# Designing a nanobody against CutA

The target is the divalent-cation tolerance protein CutA from Armatimonadota.

Target sequence: MLALYYLTFSQPDQAQAVAHDLLREKVAVCTNWFPITCAYLWEGAVQQESETVLIVKARAGVREQIEAIARRHIDYTHFVGEIPLASVNADFAGWLTRELGG

Starting nanobody, numbered sequentially along the chain: QVQLVESVGGLVQPGDSLRLSCAASGPTFEIYSTAWFRQVPGKEREFVSHISRRGITSYADSVEGRFTISRDSAKRTVYLQMNTLAPEDTAAYYCAAAFEKFPHYRRPKHYKSWGQGTLVTVSS

Backbone model:
């Protein structure tokens, strides 16, 4: 089973460092990151800031491993979520299996 | 309450180095992170550097490679080593402490304790 993981970071270099670690350690086959606008509550008021999202394409069930790798680079509160995929195109799934060892 | 006191700054020449310190007193175990900001008259405070409780550091692009933030937990002091100073680094430097692990650590509004500020002047 495959999943996407949605992670938020304060800065893009943090997302990049985590992405490279995930690939090097063969937890993920592919990652994407991009800037977002985040609106949030702080002391009862709406605030708006820039963040970076990291999308991780990997096997389902590795959220804790991904979070642990992220914690090497940050220690603030951030979102780490698993999004199970109902299906993935066969070519991509095959590539992922080959690269991650089976 | 946590109180922060910066060291005395100074007047230096371009290319010189200067080390600032930020000594904390009170319940310092409540601090989740410490940051340096700087301010030029007429402008808003600008993020310089940040160090988390676990020692993870971050820097503004304009100072990365030249400035280093560090912490001596036994002395309850955070340092900013400023190398290769240039006239554009002239500012009042402030240390600040955050008491929550909030991701937007580059924004002054998330810091609850501030030092009085110390002036660093780099001659032109």

All structures and binding effects described here are computed, not measured.

1. Y32I + P103R is predicted to strengthen binding over the starting design. Like the proline before it, binder Arg103 makes a backbone hydrogen bond to target Ser10 and rests against Tyr76, but it also reaches target Glu51 to form a salt bridge. Nearby, binder Lys101 gains a salt bridge to target Asp75 and loses a hydrogen bond to Thr77. Position 32 makes no lasting contact, so the new charge pairs are the likelier cause. Both swaps carry forward as the running best.

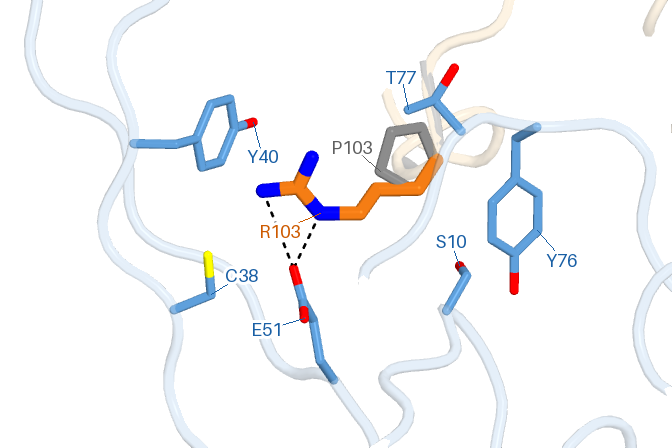
P103R near target Ser10, Glu51 and Tyr76, with the old side chain gray, the new one orange and target residues blue. These views use one predicted model apiece and draw its polar contacts as dashes; the text counts only contacts that most of the models share.

2. I56D + R107Y is far inferior to the running best by the score. The variant cannot be placed reliably on the target, so only the old contacts offer clues. Binder Ile56 lies against target His73 and Ile74, and binder Arg107 pairs with target Glu49. Tyrosine cannot replace that charge, and an aspartate may be unwelcome so near target Asp75.

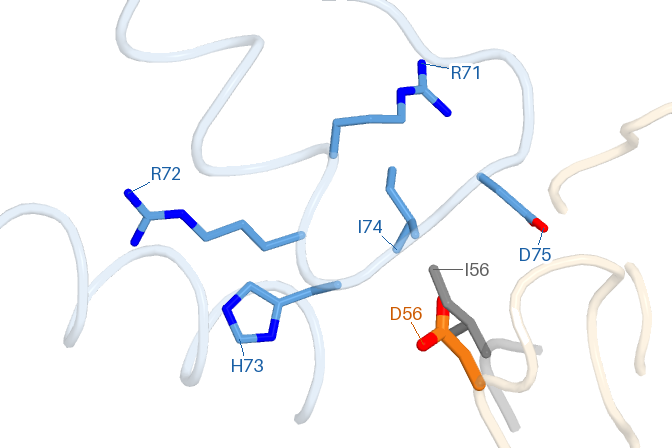
I56D beside the target stretch from Arg71 to Asp75.

3. With K101R + R107W + K112P, the prediction is a destabilized complex. Binder Arg101 keeps the lysine's contacts and adds a hydrogen bond to the backbone of target Asp75, though it approaches the positive Arg71. Binder Trp107 touches target Glu49 without a salt bridge, and Pro112 gives up the bridge to target Glu43. Losing those charge pairs plausibly outweighs anything the arginine adds.

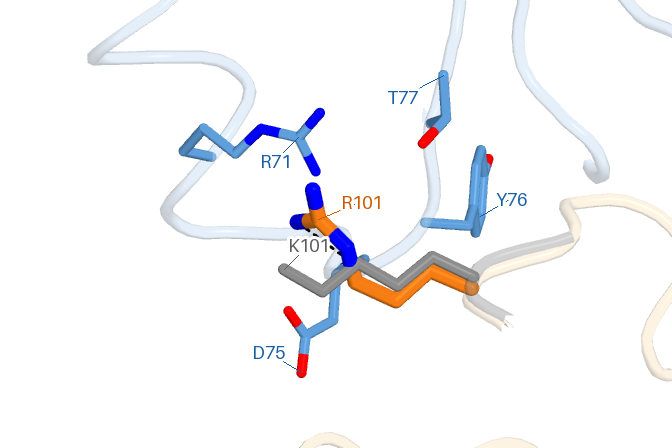
K101R with target Arg71, Asp75, Tyr76 and Thr77.

4. E100A + H104F + H110Y is predicted to stabilize the complex. Binder Phe104 covers target Tyr40, Glu49 and Glu51 as histidine does, minus the hydrogen bond to Glu51. Binder Tyr110 keeps a hydrogen bond to target Tyr40, trades the one to Trp42 for one to Glu49, and lies across Trp42, Gln47 and Glu49. Binder Lys109 also picks up a salt bridge to that glutamate. Ala100 only grazes the target but removes a negative charge near an acidic surface. Any of these swaps may contribute, and all join the running best.

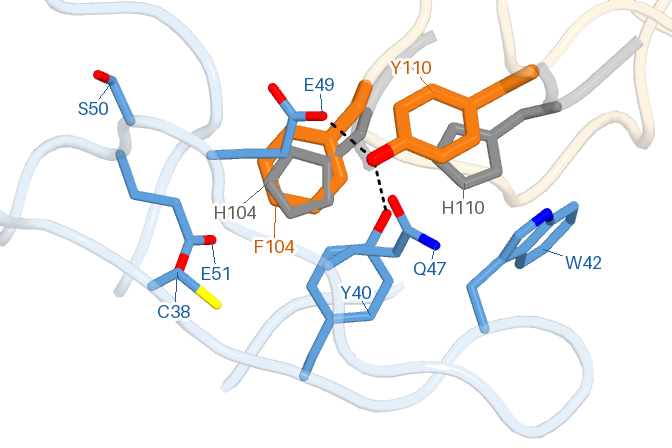
H104F + H110Y among target Tyr40, Trp42, Gln47, Glu49 and Glu51.

5. F104M + R107L is predicted to weaken binding. Binder Met104 touches the same target residues as phenylalanine, while Leu107 stays against target Glu49 without the salt bridge. As in round 3, the missing charge is a reasonable suspect, although a flexible methionine may also fit target Tyr40 less well than a flat ring.

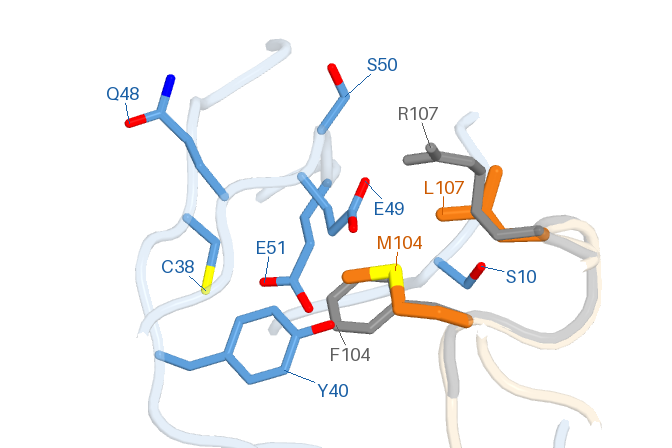
F104M + R107L with target Tyr40, Glu49 and Glu51.

6. By the score, S33A + Y110H is far inferior. Binder His110 holds on to target Tyr40 and Trp42 but no longer reaches Gln47 or Glu49, and binder Lys109 loses its salt bridge to Glu49. This suggests that the tyrosine's reach matters. Binder position 33 has no persistent target contact as either residue, but an indirect effect on the loops cannot be excluded.

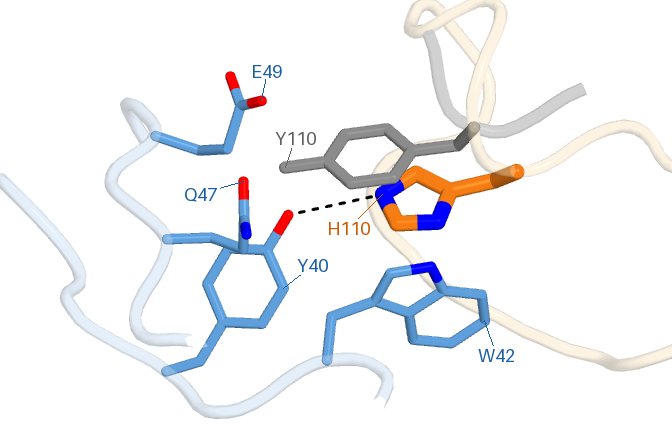
Y110H with target Tyr40, Trp42, Gln47 and Glu49.

7. R54E + I56R + R107K + Y110I is predicted to destabilize the complex greatly. Binder Arg54 hydrogen-bonds to the backbone of target Arg71 and Ile74 and pairs with Asp75; glutamate loses these bonds and sets acid beside acid. Binder Arg56 makes its own bridge to Asp75, and Lys107 preserves the one to target Glu49, apparently without compensating. Meanwhile binder Ile110 retains only contact with target Trp42, and binder Lys101 loses its links to the Asp75 side chain and the target's Thr77 backbone.

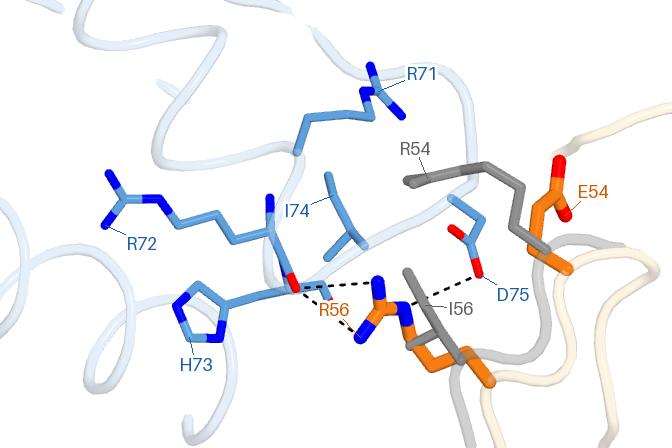
I56R + R54E along target Arg71 to Asp75.

8. For S52G + I56T + R103G, much weaker binding is predicted. Binder Gly52 lacks the hydroxyl that bonds to target Asp75, and Thr56 only brushes the patch that isoleucine covers. Binder Gly103 keeps the backbone bond to target Ser10 but lets go of Glu51 and Tyr76. Even the unchanged binder Arg54 loses its salt bridge and its bonds to the target backbone, so its neighbors may help to position it.

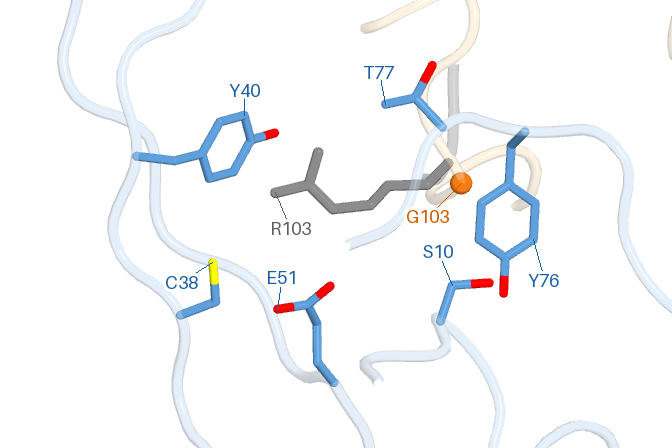
R103G with target Ser10, Glu51 and Tyr76.

9. F102N + F104I + Y110L + K112H comes out far inferior by the score. No trustworthy bound arrangement emerges, so the new contacts are unknown. In the running best, binder Phe102, Phe104 and Tyr110 cover the region around target Tyr40 and Trp42, and binder Lys112 pairs with target Glu43. Removing the rings and the charge together probably leaves too little to hold that surface.

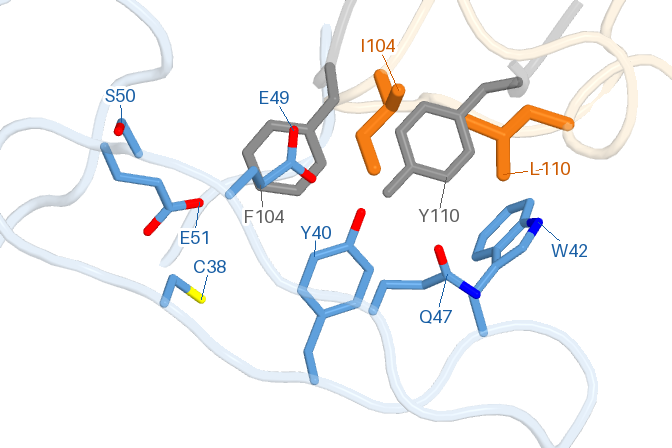
F104I + Y110L with target Tyr40, Trp42, Glu49 and Glu51.

10. I56H + Y110R is predicted to weaken binding sharply. The new contacts look reasonable: binder His56 adds a hydrogen bond to the backbone of target Arg72, and binder Arg110 bonds to target Tyr40 and pairs with Glu49. However, position 110 no longer touches target Gln47, and binder Arg54 loses its bridge to target Asp75 and its bond to the Ile74 backbone. Disturbing Arg54 may be part of the cost, though the contacts do not fully explain its size.

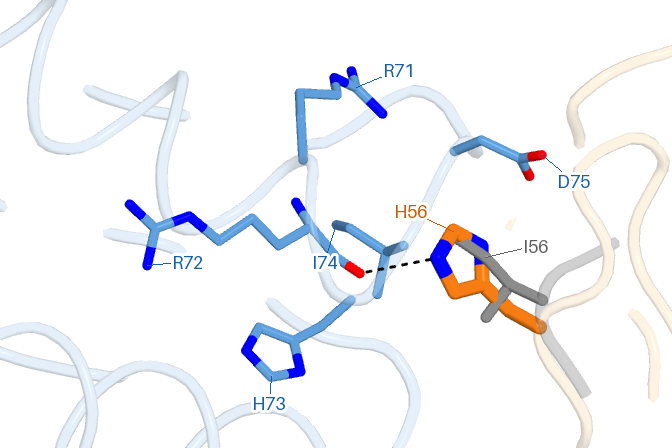
I56H with target Arg72, His73, Ile74 and Asp75.

11. R54K + R107K + Y110H is inferior by the score. Binder Lys107 maintains the salt bridge to target Glu49, but Lys54 merely leans on target Asp75, without arginine's hydrogen bonds or salt bridge. Position 54 therefore seems to need the branched guanidinium group as well as the charge. Binder His110 again falls short of target Gln47 and Glu49. The drop is smaller than in round 6, a caution against blaming that round on histidine alone.

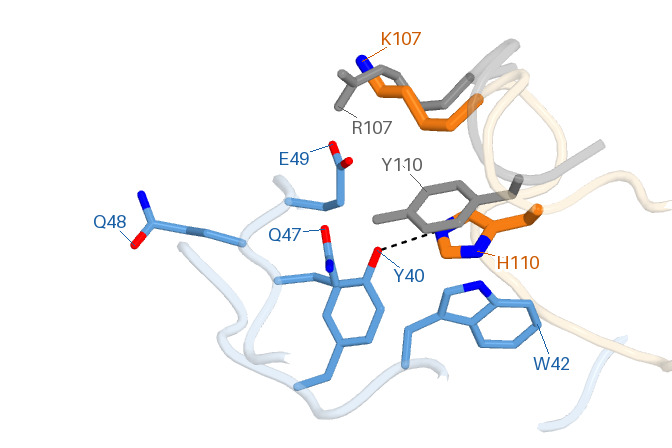
Y110H + R107K with target Tyr40, Trp42, Gln47 and Glu49.

12. T28G + I31D + S58D + K101R is superior by the score. Binder Arg101 keeps the backbone pairing with target Thr77, adds another hydrogen bond to it and settles against Tyr76, while giving up the lysine's bonds to Asp75. Binder Phe104 gains contact with target Ser10. Binder positions 28 and 31 stay off the target, and Asp58 sits near the like charge of target Asp13, so the contacts explain the gain only partly. Arg101 may help, but it is not isolated here or in round 3. All four swaps enter the running best.

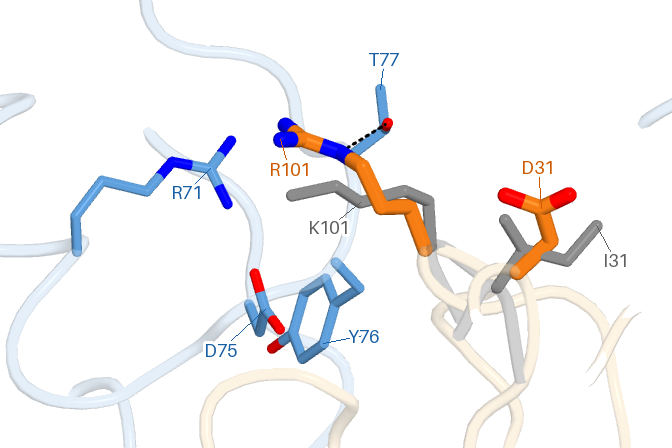
K101R + I31D, shown with target Arg71, Asp75, Tyr76 and Thr77.

13. D58S + R101K + F102G + R106L is predicted to destabilize the complex substantially. Binder Gly102 has no ring to lay against target Trp42, Leu106 loses the hydrogen bond to target Gln11, and Lys101 keeps only the backbone pairing with target Thr77. Binder Ser58 removes the like charge near target Asp13, but any relief seems too small to offset these losses. Glycine may also loosen the CDR3 loop.

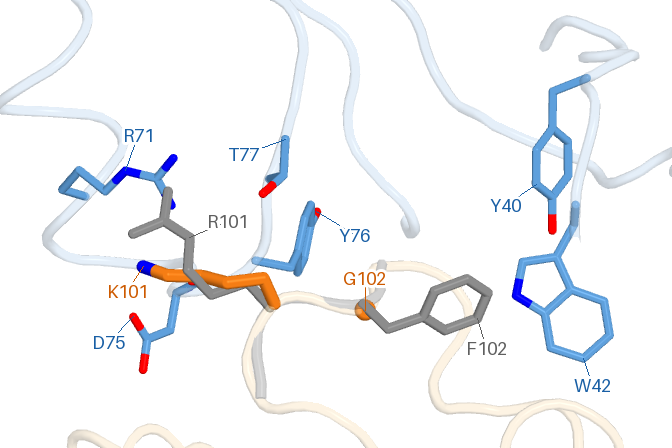
R101K + F102G with target Trp42, Tyr76 and Thr77.

14. The combination R54E + R103S + Y105K + R106K is far inferior by the score. Its position on the target is too uncertain to interpret. The swaps remove the binder arginines that pair with target Asp75 and Glu51, along with Tyr105, which bonds to target Gln14 and touches Tyr76. Binder Arg106, the partner of target Gln11, changes too, so no single swap can take the blame.

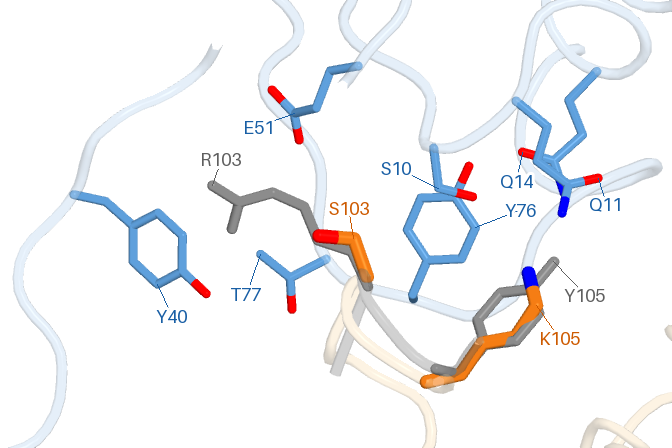
R103S + Y105K with target Ser10, Gln14, Glu51 and Tyr76.

15. Binding is predicted to weaken greatly with D58N + R101P + R103P + Y105W. Proline has no backbone NH, which fits binder Pro101 losing the backbone-to-backbone pairing with target Thr77, though a hydrogen bond to that residue remains. It also leaves target Tyr76. Binder Pro103 forfeits the bridge to target Glu51, and Trp105 touches target Ser10 and Gln11 but drops the bond to Gln14. Removing the charge at binder position 58 does not rescue the set.

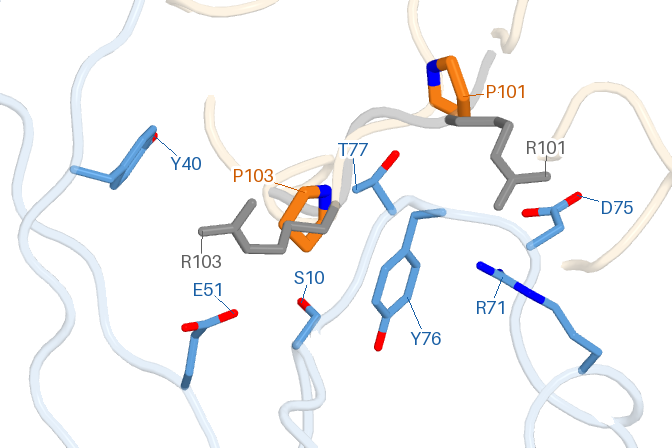
R103P + R101P with target Ser10, Glu51, Tyr76 and Thr77.

16. R103P + F104H + Y110H, a return to the starting residues at these positions, is predicted to destabilize the complex. Binder His104 recovers its hydrogen bond to target Glu51, but Pro103 loses the salt bridge to the same residue, and His110 loses contact with target Glu49. This supports the value of binder Arg103, Phe104 and Tyr110 as a group, and the running best keeps them.

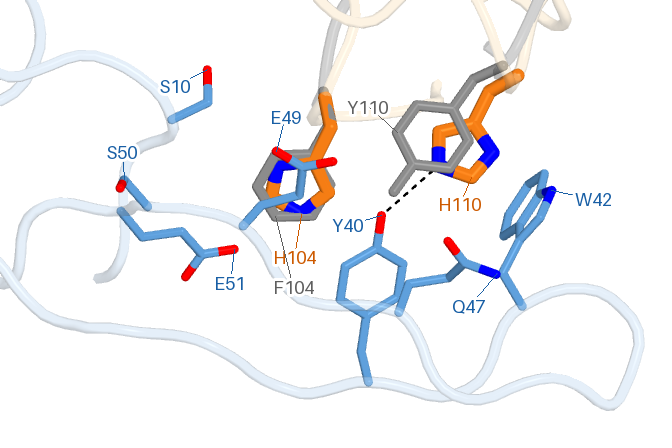
F104H + Y110H with target Tyr40, Trp42, Glu49 and Glu51.

The best design overall comes from round 12 and carries T28G + I31D + Y32I + S58D + E100A + K101R + P103R + H104F + H110Y. It is far superior to the start by the score, and its interface is predicted with confidence.

Final sequence: QVQLVESVGGLVQPGDSLRLSCAASGPGFEDISTAWFRQVPGKEREFVSHISRRGITDYADSVEGRFTISRDSAKRTVYLQMNTLAPEDTAAYYCAAAFARFRFYRRPKYYKSWGQGTLVTVSS

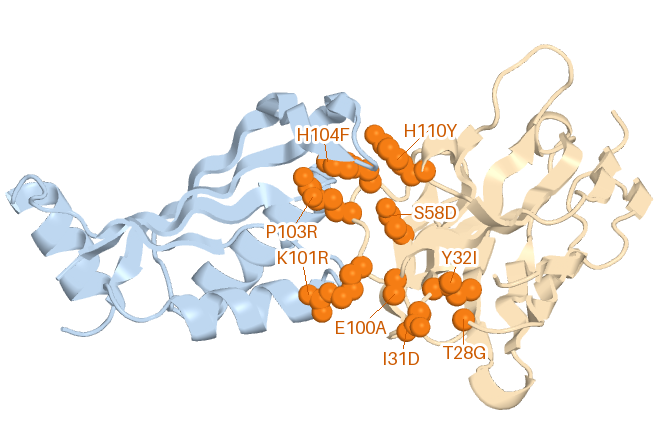
The whole final complex, with the target pale blue, the binder pale orange and side chains that differ from the start as orange spheres.

The predictions favor a binder that meets CutA's acidic residues with positive side chains: Arg54 for target Asp75, Arg103 for target Glu51, Arg107 and Lys109 for target Glu49, and Lys112 for target Glu43. Lysine preserves the salt bridge at 107 but not at 54. Around target Tyr40 and Trp42, they favor aromatic rings at binder positions 102, 104 and 110, with tyrosine at 110 supplying hydrogen bonds as well. Binder Ser52 and Ile56 appear to support Arg54, while binder Arg101 and Tyr105 combine contact with target Tyr76 and hydrogen bonds to Thr77 and Gln14, respectively.

The predictions disfavor acids at binder positions 54 and 56, uncharged residues at 107, proline at 101 or 103, and trimming contact residues to glycine. Extra polar contacts from position 56 bring no predicted gain in designs where Arg54's bonds are lost. Because every round combines swaps, these preferences are inferences from groups of changes.